Interviewer: The target is a MarR family transcriptional regulator from Streptomyces: MSQRPIGSPRPAEPAVAEMSELIELLEVVWERSRDTVSAPPVSSAQARVLFLVDGNGEMNLRELGRLLEAAPPSVTRLCDRLQAVGFLERHPGSDDRREVLLRLTPGGRAYLERLRASRQEALARAMAAMSPASRTALAAGLVGFCSAVTTPLRLPSQPPRTA

The starting antibody Fv is: VH: QVQLVQSGAEVKKPGASVKVSCKASGYTFTDYDMNWVRQATGQGLEWMGYMYTRDGKTGYAQKFQGRVTMTRNTSISTAYMELSSLRSEDTAVYYCARELFPDAQSNNFAMAVWGQGTTVTVSS VL: QSVLTQPPSVSAAPGQKVTISCSGSSSNIGSFGVYWYQQLPGTAPKLLIYSDRNRPSGIPDRFSGSKSGTSATLGITGLQTGDEADYYCGTEDNSSNDLFVFGGGTKLTVL

This is the structural model for those sequences.
């Protein structure tokens, strides 16, 4: 899929095109956030593992590979490196002990908290530059959009409610 | 101070095996993964595989699966790469290369420290 | 051919800037950090850039890296005749058993 330069205007089309351009910009912001919360930075793929496992509480190793669309040796290496840095742990499944289940450590959860905070700071700066009316409209639109996206796309469940 | 010194050049016949050694010094050997990369004359770099030096776990490129074996002897801080069933196409310079960061930093393929290279020639 | 595509060669005059591209996919450049290596004639490769844009200690700031989507770029400013070398990109790939892949390499000639 080809990318368009950030900020390149398009003829008046639905907000979908503008959202796509926003997502591309946010990917750059996300990359910079990973650079600032750890050295060396965790890769995009490693961060995705942490988010998927966190969203499910724990996760079957085979299911993770399927969601990542990744070959088994790559999934194993991603998990090995995250375990080595103390963010992820493995254990056998209670129902099938041949299954490998993945769980975040407290260190991995703390890492995700720092990453989310870093991302939220960047978004807050952008929102501070918006008019109050635009901010209110965006907030309303985001509630509706998040509800619509969660239902049809089978996104991971909401963050754990225990904290 | 951080250094990787490889064994000397080898000349082999087709069908033989070669084992290249890579002695590490100036750092804690078991804290860093080791990669092996080769380069035929006038050709590009070709990644062969990695090895975790702590426990010896390996991952090999598809092309070498079944012919390559990577091992280590932690008591002498030495990594080894053995390639079997040699063919003329295996004539190349073979490098060991250490990651920039230790295991605890999760940056696996920043190959910052390289051995001097070992020329392996396979000829009839 | 290589999973990562680089131009076979580029050239520029001393003092000028050159860029070297590396094109991949969502399974590699789009998911993992990109690394750049310099190989001077007759020597082992040398790491120039890791994780898209970071320089190891000792690499001058006239070498820079960037990434957009599934493409990465190495920039070299203030070209010197000593920069004549082969340049390789590399990255992890999660779609196959080849866990790490190099690009085919780019020969830089300083004219």
């Amino acid at each position: 899929m080809s990318q368009r330069p950030i900020g390149s205007p398009r003829p008046a089309e639905p907000a979908v095109a503008e959202m796509s351009e926003l997502i591309e910009l946010l990917e750059v912001v996300w990359e910079r956030s990973r650079d600032t919360v750890s050295a060396p930075p965790v890769s995009s793929a490693q961060a995705r593992v942490l988010f998927l496992v966190d969203g499910n509480g724990e996760m079957n190793l085979r299911e993770l590979g399927r969601l990542l669309e990744a070959a088994p040796p790559s999934v194993t290496r991603l998990c090995d490196r995250l375990q080595a840095v103390g963010f992820l742990e493995r254990h056998p499944g209670s129902d099938d002990r041949r299954e490998v289940l993945l769980r975040l450590t407290p260190g991995g959860r703390a890492y995700l908290e720092r990453l989310r905070a870093s991302r939220q700071e960047a978004l807050a700066r952008a929102m501070a530059a918006m008019s109050p009316a635009s901010r209110t409209a965006l907030a309303a639109g985001l509630v509706g959009f998040c509800s619509a996206v969660t239902t049809p796309l089978r996104l991971p469940s909401q963050p754990p409610r225990t904290a | 101070q951080v250094q990787l010194v490889q064994s000397g050049a080898e000349v082999k016949k087709p069908g033989a095996s070669v084992k290249v050694s890579c002695k590490a010094s100036g750092y804690t050997f078991t804290d860093y993964d080791m990669n092996w990369v080769r380069q035929a004359t006038g050709q590009g770099l070709e990644w062969m595989g990695y090895m975790y030096t702590r426990d010896g776990k390996t991952g090999y490129a598809q092309k070498f699966q079944g012919r390559v074996t990577m091992t280590r002897n932690t008591s002498i801080s030495t990594a080894y790469m053995e390639l079997s069933s040699l063919r003329s196409e295996d004539t190349a310079v073979y490098y060991c290369a250490r990651e920039l960061f230790p295991d605890a930093q999760s940056n696996n393929f920043a190959m910052a420290v390289w051995g001097q290279g070992t020329t392996v020639t396979v000829s009839s | 051919q290589s999973v990562l595509t680089q131009p076979p060669s580029v050239s520029a005059a001393p003092g000028q800037k050159v860029t070297i591209s590396c094109s991949g996919s969502s399974s590699n450049i789009g998911s993992f950090g990109v690394y750049w290596y310099q190989q001077l004639p007759g020597t082992a490769p040398k790491l120039l850039i890791y994780s898209d844009r970071n320089r190891p200690s000792g690499i001058p700031d006239r070498f820079s890296g960037s990434k957009s989507g599934t493409s990465a770029t190495l920039g070299i400013t203030g070209l010197q005749t000593g920069d004549e070398a082969d340049y390789y990109c590399g990255t992890e790939d999660n779609s196959s058993n080849d866990l790490f892949v190099f690009g085919g390499g780019t020969k830089l000639t300083v004219l």

Designer: Every structure and binding outcome here is computed, not measured.

Interviewer: Take the first trial, with each chain numbered sequentially, H: and L: marking the binder's heavy and light chains, and target residues unprefixed. Does H:D103H/H:N108D reduce affinity?

Designer: No, predicted affinity increases, and this becomes the parent. H:D103 only grazes R81 and A84, whereas histidine rests against both. H:108 makes marginal contacts either way, though an acid plausibly suits nearby R77 and R81. Neither change can take sole credit.

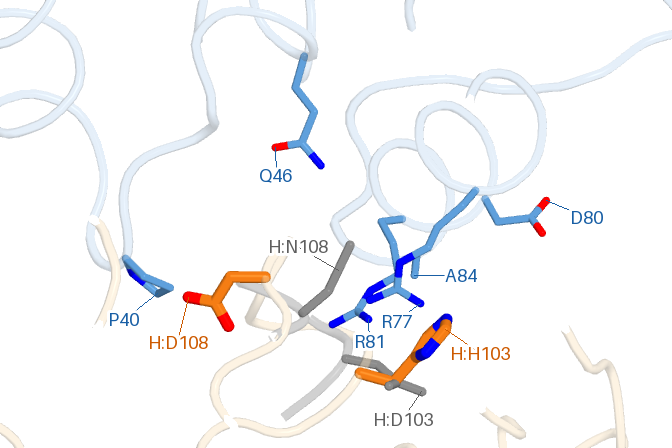
H:D103H/H:N108D near R77, R81 and A84, with old side chains gray, new ones orange and target residues blue. Here and below, any dashes link polar atoms that lie close in one sampled model; a bond that most other predictions lack is treated as absent in the text.

Interviewer: Is L:N54F neutral for binding?

Designer: No, it's predicted to be beneficial, and it carries forward. The asparagine has no stable target contact, while phenylalanine lies against D35 and P41, probably burying more surface.

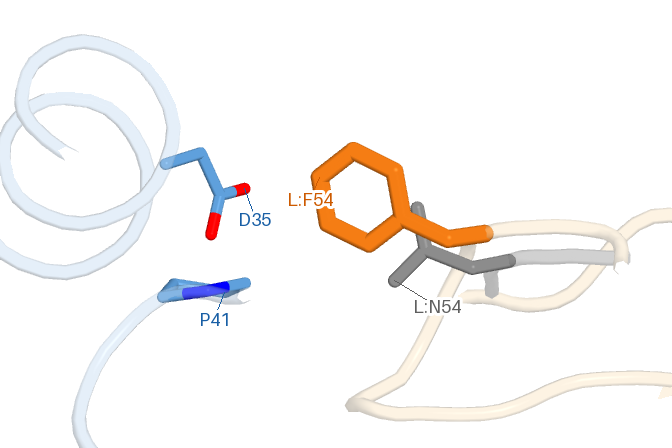
L:N54F with D35 and P41.

Interviewer: Will the target be bound less tightly after H:A104P?

Designer: Yes, far less tightly in the model. Alanine skims A84 and V85. Proline presses against V85, but the H:E99 salt bridge to R77 disappears. Proline's constrained backbone may distort CDR-H3.

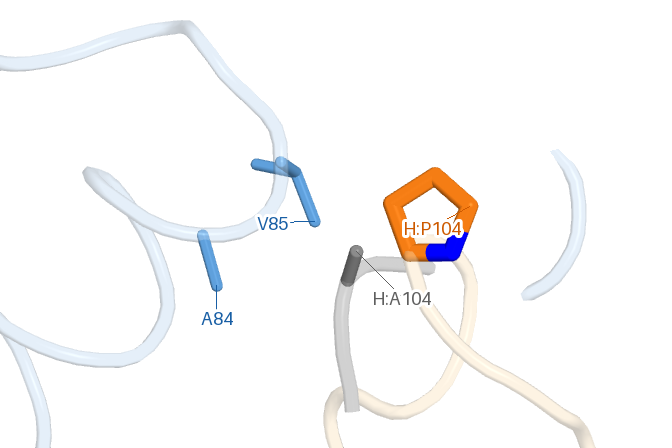
H:A104P with A84 and V85.

Interviewer: Which binds more tightly, H:D33R or the parent?

Designer: The parent, by a large predicted margin. H:D33 forms a salt bridge with R81, and the variant cannot be placed reliably. Reversing the charge likely turns attraction into repulsion.

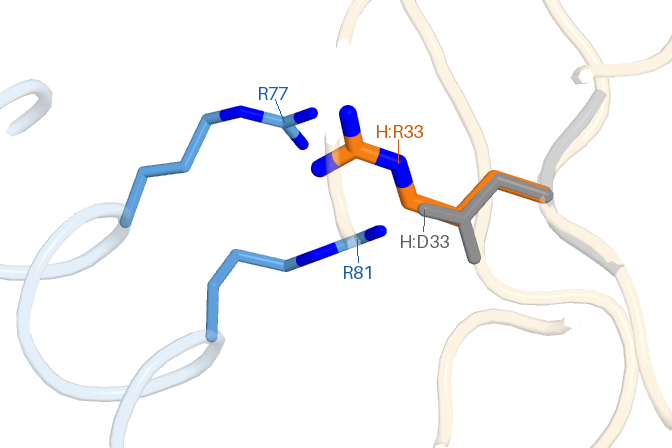
H:D33R laid onto the parent's pose, with R77 and R81.

Interviewer: Does L:G33S/L:D93F reduce affinity?

Designer: Yes, computed affinity falls sharply, and the binding position becomes uncertain. In the parent, L:G33 just brushes S43, as L:D93 does S74. Larger residues might disturb the loops, but such faint contacts don't explain the loss.

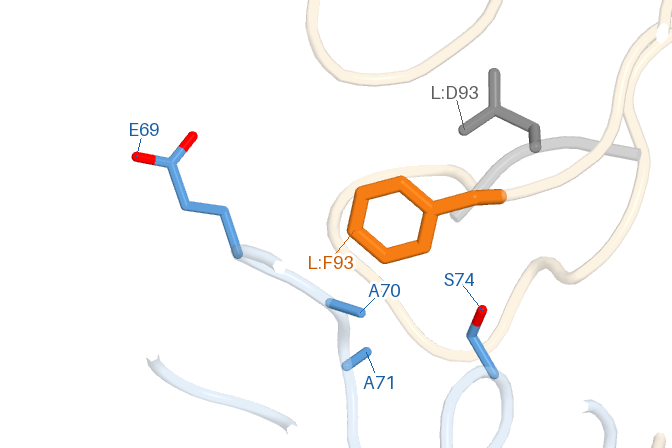
L:D93F with E69, A70, A71 and S74.

Interviewer: Is H:F109R a neutral change?

Designer: No, it's predicted to be highly detrimental. The phenylalanine lies against R77. Arginine leaves no dependable model of the complex, presumably because it removes that ring and puts a positive charge beside another.

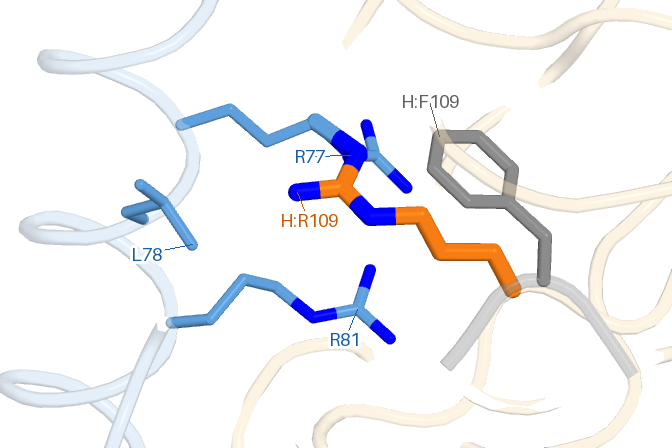
H:F109R with R77, L78 and R81.

Interviewer: Will the target be held less tightly after L:S31F/L:N94L?

Designer: Yes, less tightly, by prediction. L:F31 touches A45, R48 and L68 but gives up the serine's backbone hydrogen bonds to S44 and A45. L:L94 keeps the asparagine's A70 contact and backbone bond to A71. The lost bonds may be the cost, though this trial alone can't separate the changes.

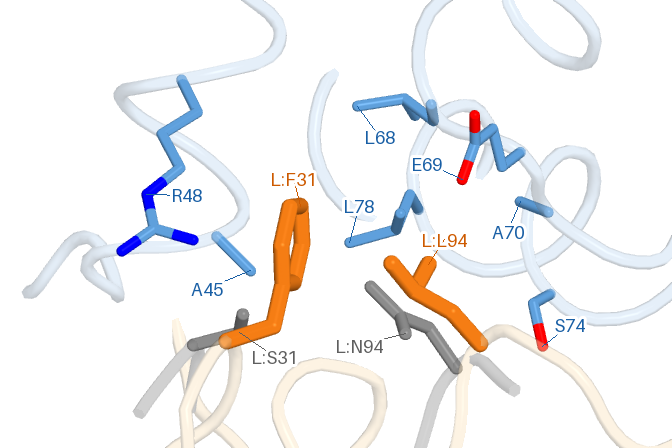
L:S31F/L:N94L with A45, R48, L68 and A70.

Interviewer: Compare L:L99D with the parent: which binds more tightly?

Designer: The parent is expected to, by far. Its leucine sits against P73 and S74, while the variant has no trustworthy placement. Burying a carboxylate there probably costs too much lost hydration.

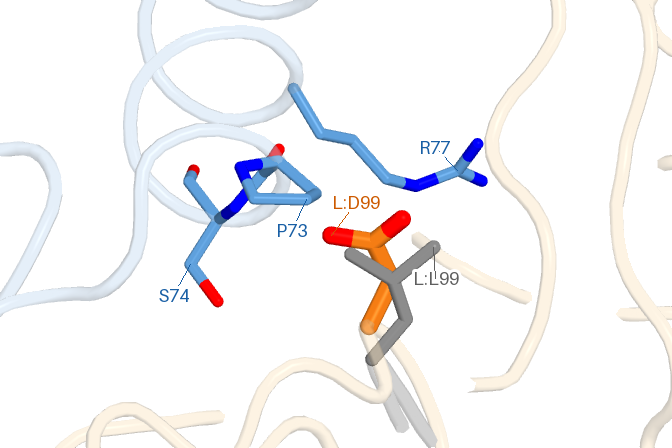
L:L99D with P73, S74 and R77.

Interviewer: Does L:D93Y lower affinity?

Designer: Yes, modelled affinity drops steeply, with no reliable bound arrangement. The aspartate hardly reaches S74, so contacts explain little. Both variants with a ring here fare badly, suggesting that CDR-L3 needs the aspartate or lacks room.

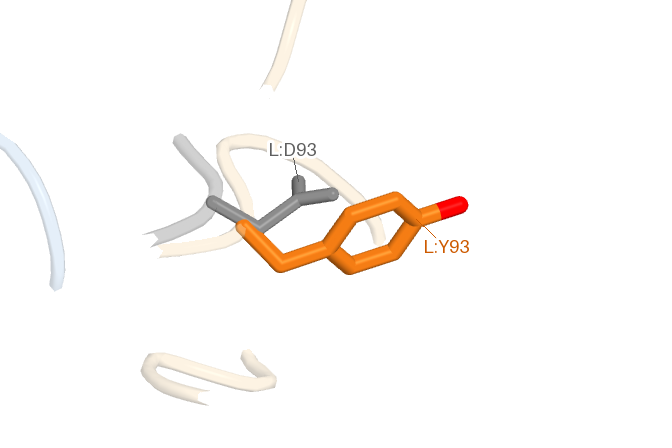
A close-up of L:D93Y.

Interviewer: Is L:F32L/L:S95R neutral for binding?

Designer: No, the prediction is strongly detrimental. L:F32 nestles against A45 and L78, while L:S95 only grazes A71. The variant's placement is uncertain. Losing the ring is the likelier cause, but either change could contribute.

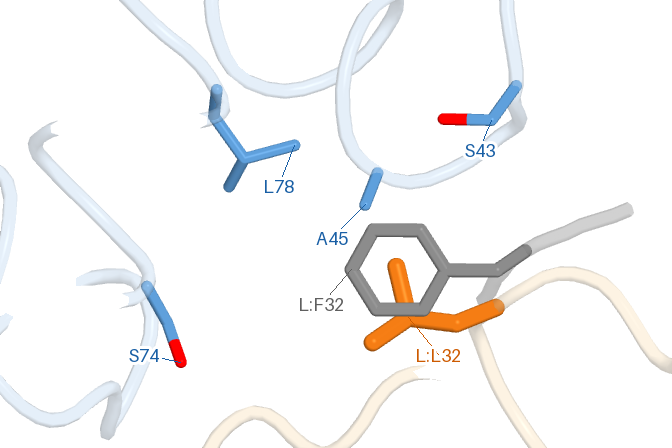
L:F32L, from the paired change, with A45 and L78.

Interviewer: Will L:F32L alone loosen binding?

Designer: Yes, predicted binding is much looser, again without a convincing complex, so this change suffices. Leucine is hydrophobic too, but apparently cannot replace the broad, flat ring against A45 and L78.

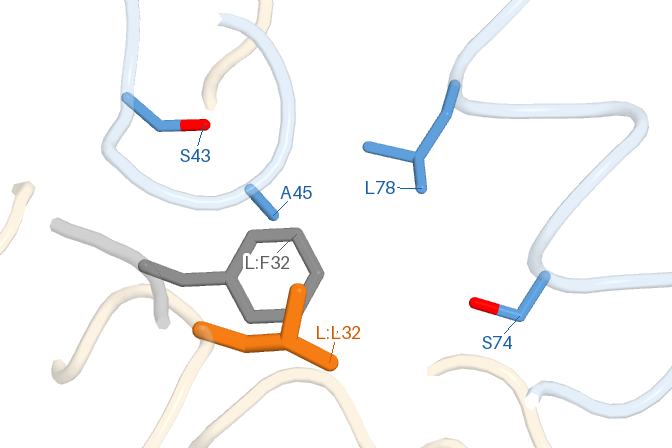
L:F32L with S43, A45, S74 and L78.

Interviewer: Which binds more tightly, H:A104R/L:S31E or the parent?

Designer: The model strongly favors the parent. Arginine, like alanine, merely skims A84 and V85. Glutamate keeps the backbone bonds to S44 and A45 and adds a salt bridge to R48. However, H:E99 loses its bridge to R77, and L:L99 its contact with S74. Both replacements of H:A104 accompany large losses, hinting that the loop prefers alanine, though the blame here is unresolved.

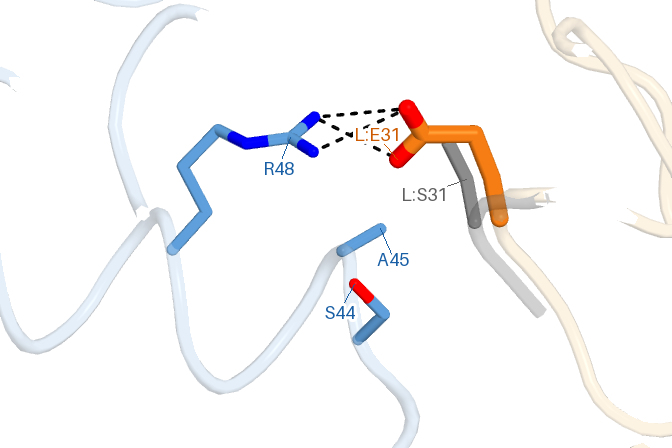
L:S31E with S44, A45 and R48.

Interviewer: Does H:D108Q reduce affinity?

Designer: No, predicted affinity seems steady, and the parent stays. Aspartate lightly touches P40, R77 and R81. Glutamine leans on P40 and hydrogen-bonds to the P41 backbone, while H:E99 loses its bridges to both arginines. The gains and losses may cancel.

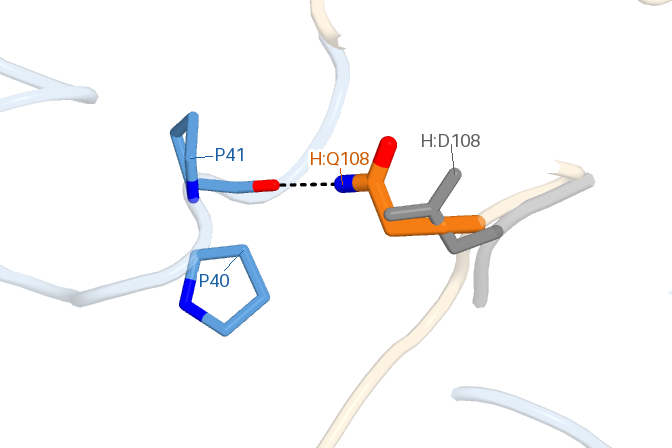
H:D108Q with P40 and P41.

Interviewer: Is L:N94L neutral on its own?

Designer: No, it's computed to be beneficial, and it joins the parent. The A70 contact and A71 backbone bond persist, and the backbones of L:L94 and L:D93 gain hydrogen bonds to S74. The loop may seat better, despite H:E99 losing its bridge to R81 and L:L99 its S74 contact. This points to L:S31F as the liability in the earlier pair.

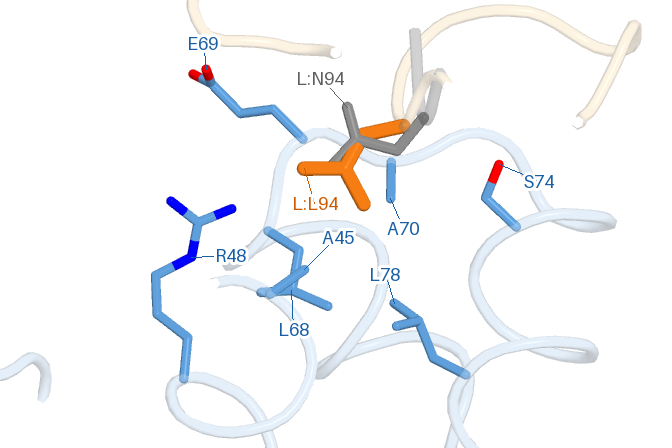
L:N94L with E69, A70 and S74.

Interviewer: Compare H:Y52R/L:S95W with this new parent: which binds more tightly?

Designer: The parent, according to the prediction. H:Y52 hydrogen-bonds to R77 and D80 and rests against D80, which arginine scarcely reaches. L:S95 only brushes E69 and A71, whereas tryptophan bonds to the E69 backbone. Losing the tyrosine's contacts may outweigh that gain and a restored H:E99 bridge to R81, but neither change is tested alone.

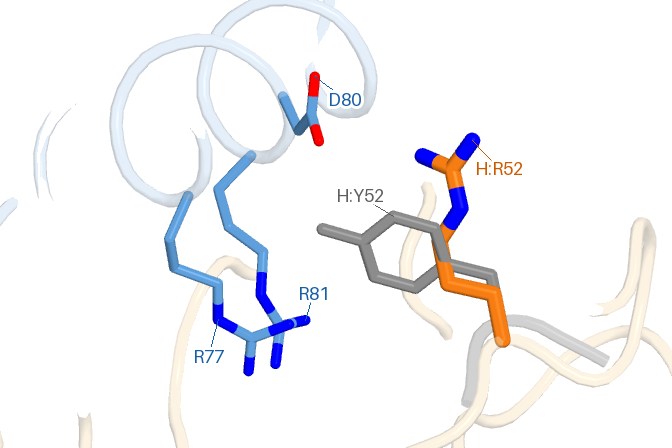
H:Y52R with R77, D80 and R81.

Interviewer: Does H:D108R reduce affinity?

Designer: Yes, expected affinity decreases greatly. In this parent H:D108 forms a salt bridge with R81, and the arginine variant has no credible placement. Since neutral glutamine is tolerated in the previous parent, repulsion or bulk seems a likelier cause than simply losing the acid.

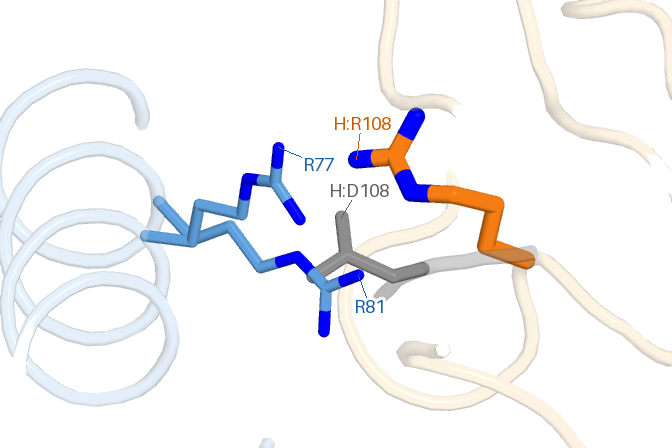
H:D108R with R77 and R81.

Interviewer: Which design is best overall?

Designer: The one carrying H:D103H/H:N108D/L:N54F/L:N94L. It has a confidently modelled interface and is predicted to bind far better than the start.

Its sequence is: VH: QVQLVQSGAEVKKPGASVKVSCKASGYTFTDYDMNWVRQATGQGLEWMGYMYTRDGKTGYAQKFQGRVTMTRNTSISTAYMELSSLRSEDTAVYYCARELFPHAQSNDFAMAVWGQGTTVTVSS VL: QSVLTQPPSVSAAPGQKVTISCSGSSSNIGSFGVYWYQQLPGTAPKLLIYSDRFRPSGIPDRFSGSKSGTSATLGITGLQTGDEADYYCGTEDLSSNDLFVFGGGTKLTVL

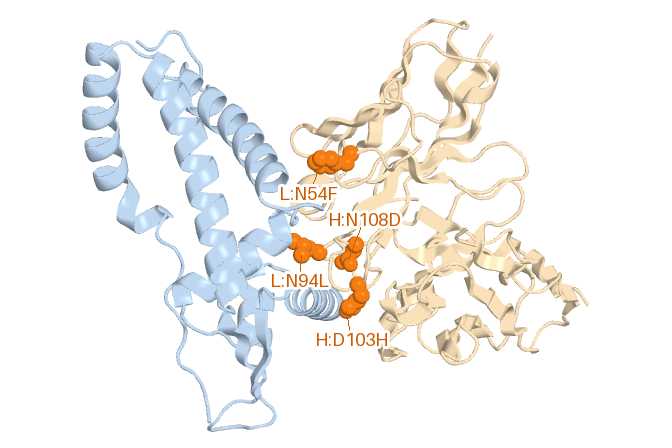
The whole final complex, with the target pale blue, the binder pale orange and side chains that differ from the start as orange spheres.

Interviewer: What does this target want from a binder?

Designer: Around the helix bearing R77, D80 and R81, the predictions favor acids and rings: aspartate at H:33, tyrosine at H:52, phenylalanine at H:109, and histidine at H:103 together with aspartate or glutamine at H:108.

On the light chain they favor well-fitted hydrophobic side chains: L:F32 against A45 and L78, L:F54 against D35 and P41, L:L94 against A70, and L:L99 against P73. Serine at L:31 preserves the backbone bonds to S44 and A45.

They disfavor arginine facing R77 or R81, aspartate at L:99, leucine at L:32, and bulky rings at L:31 or L:93. They also favor keeping alanine at H:104, since even a residue with little target contact may matter to a loop's shape.